The starting design is an 85-residue minibinder that lies against the loops of a DUF2141 domain-containing protein from Bacteroidota.

Target: MKNNKMLTPIITAFICLFSLSAKTQVFEIEISDIRINKGEVKVAIFNSEKDWLENPYRTLTFDSTEKSKVISFDIPYGIYAVSIYQDTNGNDELDTNFLGIPKEPIAFGNNYKPFGKPDFKSAAIEFRSNYKIPVLKLYTIL

Starting design: NSEEVKEKARSFAKKLSPKERKEFYKDLRTFRKKERKRRAEEGEGKVDEEEIERALLDFIDFYQELFEEAKSESSEEEEEEEEEQ

Folding the sequences together gives this model.
């Protein structure tokens, strides 16, 4: 068996473009104390401290037709900080006073209630195989 | 209103402009009203006034911390601009 087919073995470093679909799971959150028919609820999750409250990893907006709602994201296991507000005047922004204190209902992961600027780690939820769906309760400061 | 809350609020308010002071006192009243209502719902109409007072003192501290932070950031911006020139 001598088939010498070396005429043009292009050593193709063939780059197998692995379409690496990261394995995703269903990350569920229950949001409660929604002010019914008082504006859309806006949810953002963050996967990096540098992006915290500036560049969300995923967002979801839903109508406030129910006092409580379970929402989900299809994302890989990991650590995600959660920020929620209800946009009661429909301007797609969180209304604040002159110091940035929210005037609309808010919530953070772990039901964290910051004194001062919110930090990523306190709002961060670990999403892994033994994950239990948390209940995050909207509340108002002002 | 306890005298401690009034004194703490007055002491902080001296650092504020007239517009900021007006908004601070409005926010303090709003927070008190909401905190009292929340505790009444949880306590079957009973509200512990000492807990309300503590919450108000903590709120003033929170407000003041944000104000000092904002003031500190403005000072840092002025220093950075001077150094760049």
């Amino acid at each position: 068996m001598k088939n010498n087919k070396m005429l043009t073995p292009i050593i193709t470093a063939f780059i197998c473009l692995f379409s690496l679909s990261a394995k995703t799971q269903v990350f569920e959150i229950e949001i409660s104390d929604i002010r019914i028919n008082k504006g859309e609820v806006k949810v953002a999750i963050f996967n990096s401290e540098k992006d915290w409250l500036e560049n969300p990893y995923r967002t979801l907006t839903f109508d406030s037709t129910e006092k409580s709602k379970v929402i989900s994201f299809d994302i890989p296991y990991g650590i995600y900080a959660v920020s929620i507000y209800q946009d009661t005047n429909g301007n797609d922004e969180l209304d604040t006073n002159f110091l940035g204190i929210p005037k609309e209902p808010i919530a953070f992961g772990n039901n964290y209630k910051p004194f001062g600027k919110p930090d990523f780690k306190s709002a961060a939820i670990e999403f892994r195989s033994n994950y239990k769906i948390p209940v995050l309760k909207l509340y108002t400061i002002l | 209103n306890s005298e401690e809350v009034k004194e703490k609020a007055r002491s902080f308010a001296k650092k504020l402009s007239p517009k900021e002071r007006k908004e601070f006192y409005k926010d303090l009243r709003t927070f008190r009203k909401k905190e009292r209502k929340r505790r009444a719902e949880e306590g079957e109409g009973k509200v512990d006034e000492e807990e309300i007072e503590r919450a108000l003192l903590d709120f003033i501290d929170f407000y003041q911390e944000l104000f000092e932070e904002a003031k500190s950031e403005s000072s840092e911006e002025e220093e950075e601009e001077e150094e760049e020139q």

Binder helix 2 touches target F98, T140 and L142, while helix 3 covers target F98, L99, I101, F115, G116 and L142. Binder D27 and Y63 hydrogen-bond to target N97, and binder E73 forms a salt bridge with target K117. Throughout, residues numbered above 85 belong to the target and the rest to the binder. All structures and changes in binding come from computation, not experiment.

## Candidate 1

Replacing N to M at position 1, L to M at 16, D to G at 58 and F to W at 62 is predicted to be beneficial. On helix 3, W62 keeps the contacts with target I101, F115 and G116 and also reaches I141, while binder F31 now meets F115. The larger ring plausibly covers this hydrophobic patch better, though no replacement is tested alone. Position 58 still only grazes F115, and loop positions 1 and 16 make no lasting contact. This becomes the current lead.

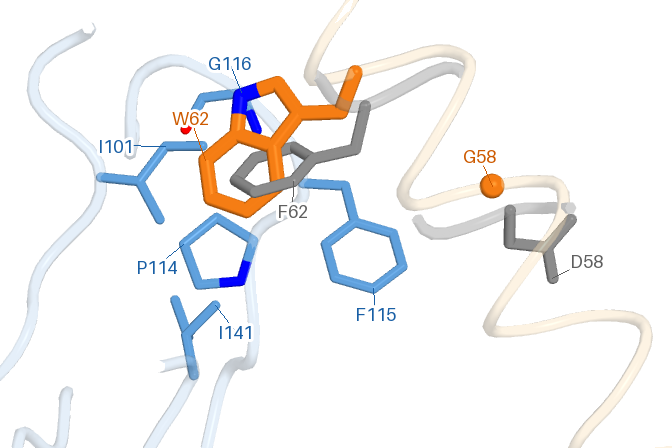
F to W at 62 and D to G at 58 near target I101, F115 and I141, with old side chains gray, new ones orange and target residues blue. Each close-up shows one of several predicted models, with close polar atoms joined by dashes; the text counts only contacts that most of the models share.

## Candidate 2

With K to N at position 34, computed binding goes up. On helix 2, the lysine lay against target T140 and L142 and hydrogen-bonded to the L142 backbone. Asparagine bonds instead to T140 and the I141 backbone, suggesting that a short amide fits these polar groups better. N34 is carried forward.

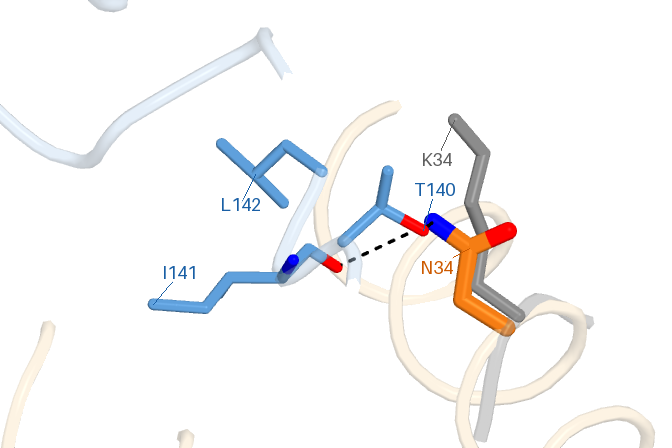
K to N at 34 beside target T140, I141 and L142.

## Candidate 3

Combining E to P at position 20, E to H at 23, D to E at 27 and E to S at 42 gives a poorer predicted binder. H23 still touches target F98 and E27 still bonds to N97, but P20 leaves F98 and binder Y63 loses both N97 and F98. Proline may also disturb helix 2.

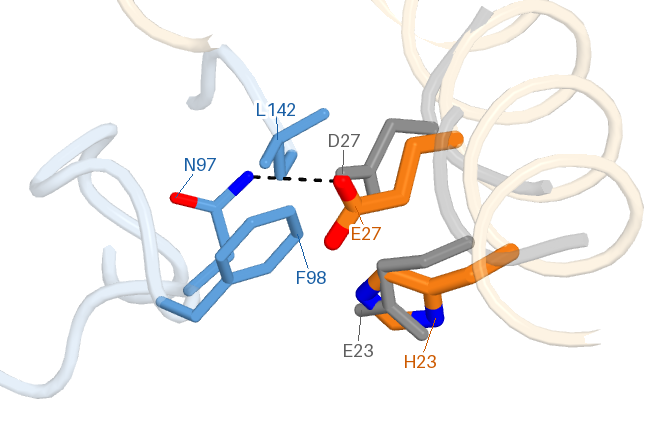
D to E at 27 and E to H at 23 with target N97, F98 and L142.

## Candidate 4

T to S at position 30, F to L at 59, Y to W at 63 and F to W at 67 are together predicted to be strongly deleterious. The smaller S30 and L59 no longer sit firmly on target L142, and W63, lacking a hydroxyl, gives up the N97 bond. New contacts, including W67 on F98 and L99, apparently cannot compensate.

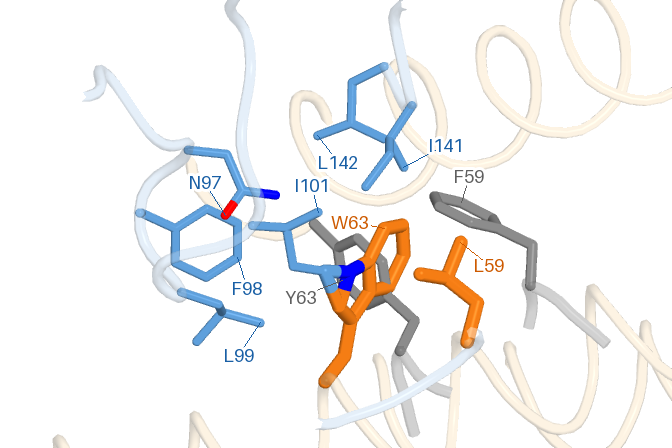
Y to W at 63 and F to L at 59 with target N97, F98, L99, I101 and L142.

## Candidate 5

A to W at position 70 is predicted to be neutral. Alanine only brushed target L99, whereas tryptophan covers F98 and L99. However, binder E20 and Y63 leave F98, and Y63 loses its N97 bond, so gains and losses may cancel. The current lead stands.

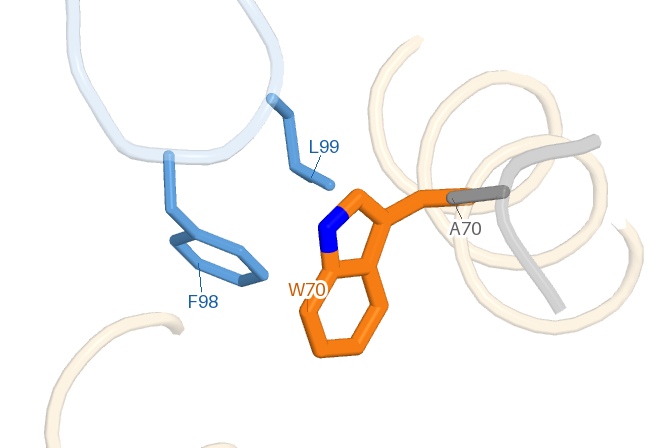
A to W at 70 beside target F98 and L99.

## Candidate 6

Computed binding goes down with E to F at position 20, D to S at 27, E to L at 42 and A to V at 55. S27 keeps target L142 but, perhaps being too short, loses the N97 bond, as does binder Y63. The added hydrophobic side chains reach nothing new: F20 stays on F98, L42 skims K137 and V55 skims F115.

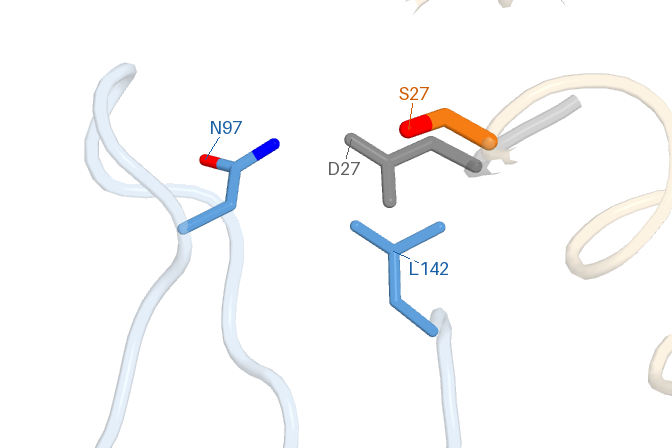
D to S at 27 with target N97 and L142.

## Candidate 7

A candidate with E to L at position 23, F to Y at 31, E to Q at 44 and L to A at 66 scores about level with the current lead. L23 offers target F98 a nonpolar partner, and binder E69 gains a salt bridge to K117. Against this, Y31 loses F115, A66 loses I101 and Y63 loses its N97 bond. Q44 stays off the interface, and none of the replacements is kept.

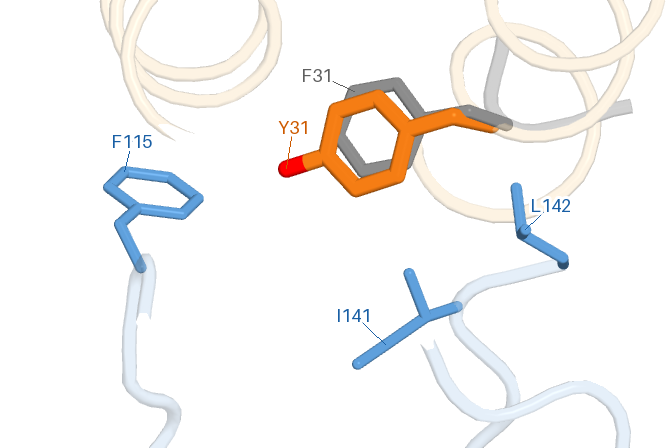
F to Y at 31 with target F115, I141 and L142.

## Candidate 8

E to R at position 20, E to S at 23, F to H at 59 and L to A at 66 yield a much poorer predicted binder. No reliable complex emerges, so the new contacts are unknown. The old side chains touched target F98, L142, L99 and I101, and thinning this hydrophobic coverage may be the cause.

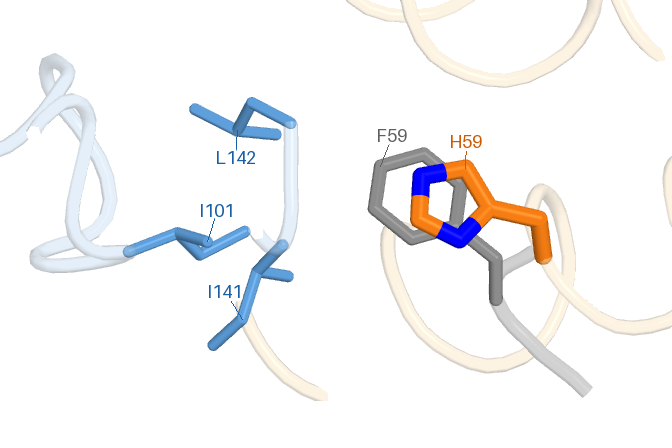
F to H at 59 with target I101, I141 and L142.

## Candidate 9

Computed binding falls sharply with D to P at position 27, T to V at 30, G to A at 58 and L to F at 66. The binder's placement is too uncertain to read. Proline cannot reproduce the side-chain bond from D27 to target N97 and may distort helix 2, but its share of the loss is unknown.

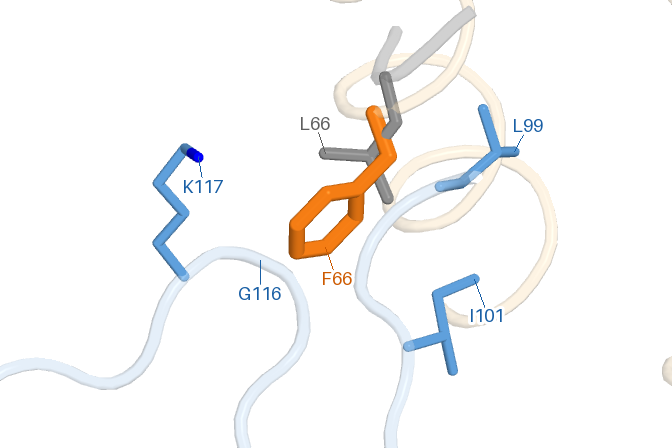
L to F at 66 with target L99, I101, G116 and K117.

## Candidate 10

The set of E to N at position 23, F to L at 31, N to D at 34 and L to E at 66 scores far below the current lead, without a dependable binding geometry. Chemically, E66 would put a charge against nonpolar target L99 and I101, and D34 lacks the amide donor available to T140 and the I141 backbone. Either could contribute.

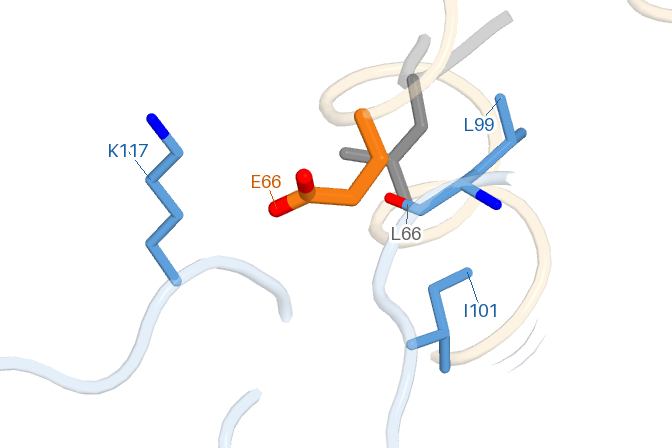
L to E at 66 with target L99, I101 and K117.

## Candidate 11

On its own, F to H at position 59 is predicted to be deleterious. Phenylalanine on helix 3 rested on target L142, whereas histidine only grazes I101, I141 and L142, and binder F31 loses F115. A smaller, more polar ring seems ill suited to these aliphatic neighbors.

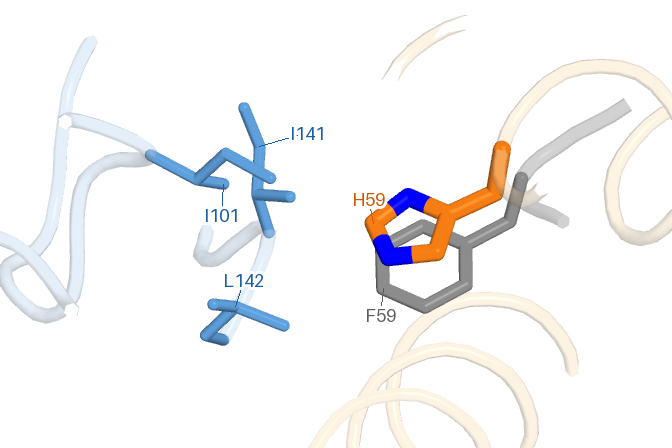
F to H at 59 among target I101, I141 and L142.

## Candidate 12

E to G at position 23, D to E at 27, F to A at 59 and L to Y at 66 make a far poorer predicted binder. The complex cannot be modelled with confidence. G23 and A59 remove side chains that met target F98 and L142, a plausible but unisolated cause.

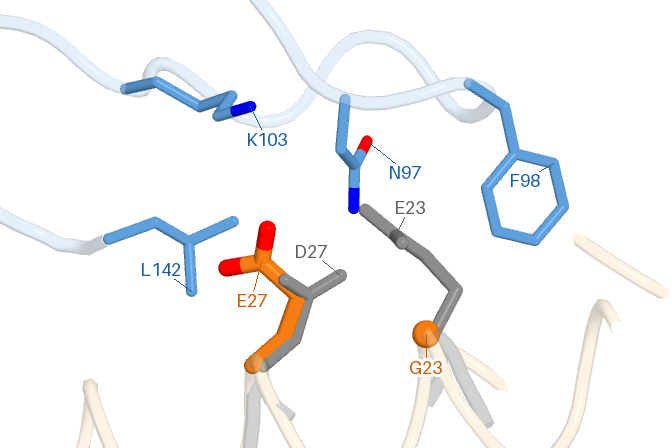
D to E at 27 and E to G at 23, laid onto the earlier design's pose, with target N97, F98 and L142.

## Candidate 13

Computed binding is essentially unchanged by E to L at position 23, F to Y at 31, L to A at 66 and F to Y at 67. Y67 settles on target L99, which phenylalanine only brushed, W62 adds P102, and E69 pairs with K117. As in candidate 7, Y31 loses F115, A66 loses I101 and Y63 loses N97. The current lead is retained.

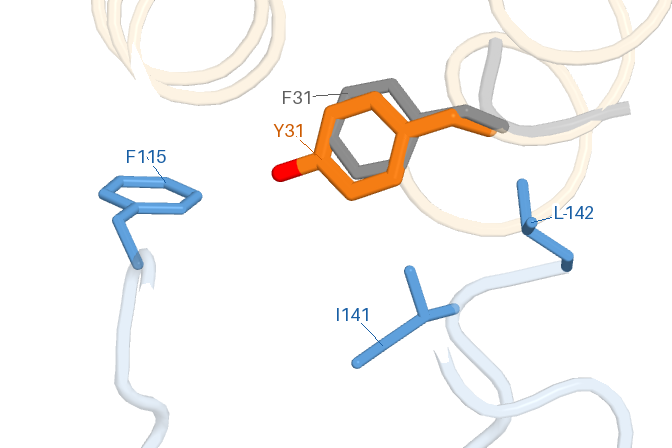
F to Y at 31 beside target F115, I141 and L142.

## Candidate 14

Together, D to I at position 27, W to V at 62, L to W at 66 and F to T at 67 are predicted to be highly deleterious. V62 holds only target F115, W66 shifts from L99 and I101 to G116 and K117, and T67 makes no lasting contact. I27 cannot bond to N97, and binder N34 loses its hydrogen bonds too, so both helices appear less well anchored.

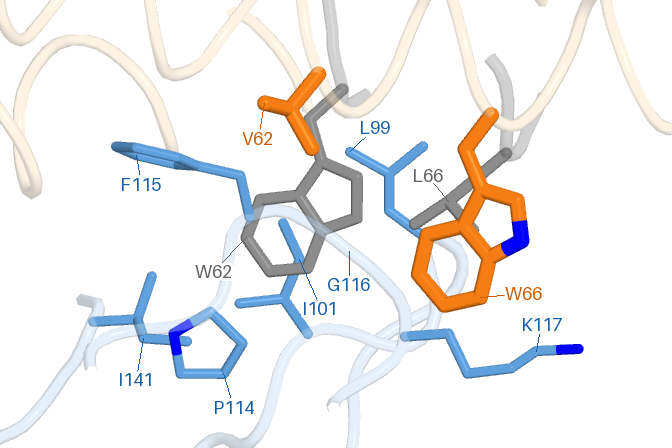
W to V at 62 and L to W at 66 with target L99, I101, F115, G116, K117 and I141.

## Candidate 15

With E to L at position 23, L to A at 66, F to Y at 67 and A to W at 70, the design is a better predicted binder. Y67 and W70 both cover target F98 and L99, while L23 meets F98 and A66 keeps L99. Binder F59 gains I101, W62 gains P102 and E69 pairs with K117, although E20 leaves F98 and Y63 loses N97 and F98.

Each replacement appeared earlier in a neutral candidate. Relative to candidate 13, this one keeps F31 and adds W70, so the benefit seems to depend on the combination, perhaps with small A66 making room for the rings. It becomes the current lead.

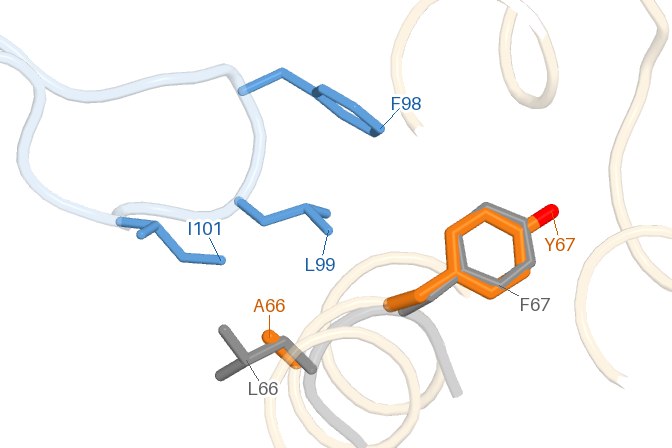
L to A at 66 and F to Y at 67 with target F98, L99 and I101.

## Candidate 16

N to P at position 34 sends computed binding steeply down. The hydrogen bonds to target T140 and the I141 backbone vanish, and binder R38 and F59 lose K113 and I101, respectively. Proline has no donor and probably also disrupts helix 2.

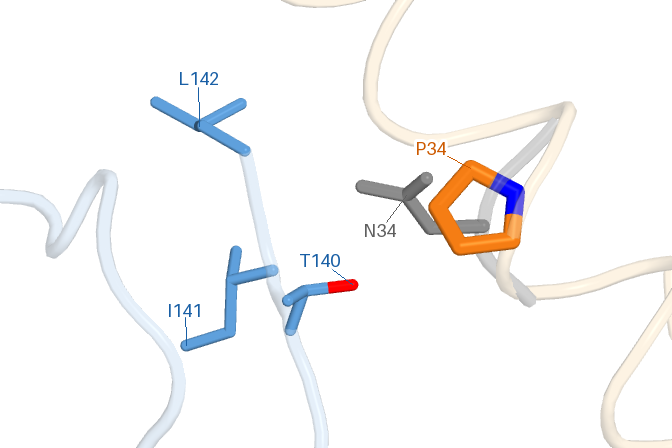
N to P at 34 with target T140, I141 and L142.

## What the target favors

Candidate 15, which carries the replacements from candidates 1 and 2, is the best design. It is a far better predicted binder than the start, with a confidently modelled interface.

Final design: MSEEVKEKARSFAKKMSPKERKLFYKDLRTFRKNERKRRAEEGEGKVDEEEIERALLGFIDWYQEAYEEWKSESSEEEEEEEEEQ

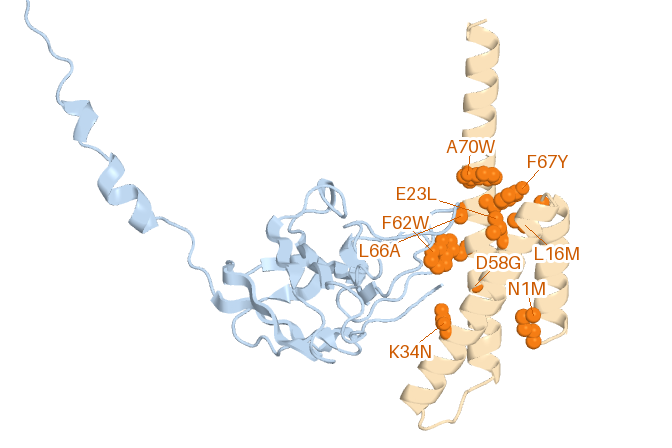
The final complex, with the target pale blue, the binder pale orange and side chains that differ from the start as orange spheres.

The predictions favor broad hydrophobic coverage of the target's loops. Binder F31, F59 and W62 supply aromatic rings for the patch formed by target I101, F115, I141 and L142. Binder L23, Y63, Y67 and W70 surround target F98 and L99, with a small alanine at 66. Polar anchors complete the interface: a short amide at 34 for target T140 and the I141 backbone, D27 for N97 and E69 for K117. The bond from Y63 to N97 appears dispensable.

The predictions most directly disfavor proline at 34 and histidine at 59. Less certainly, since these replacements came in groups, they argue against proline elsewhere in helix 2, smaller side chains at 30, 59 or 62, losing the hydrogen bond at 27, and a charged or aromatic residue at 66.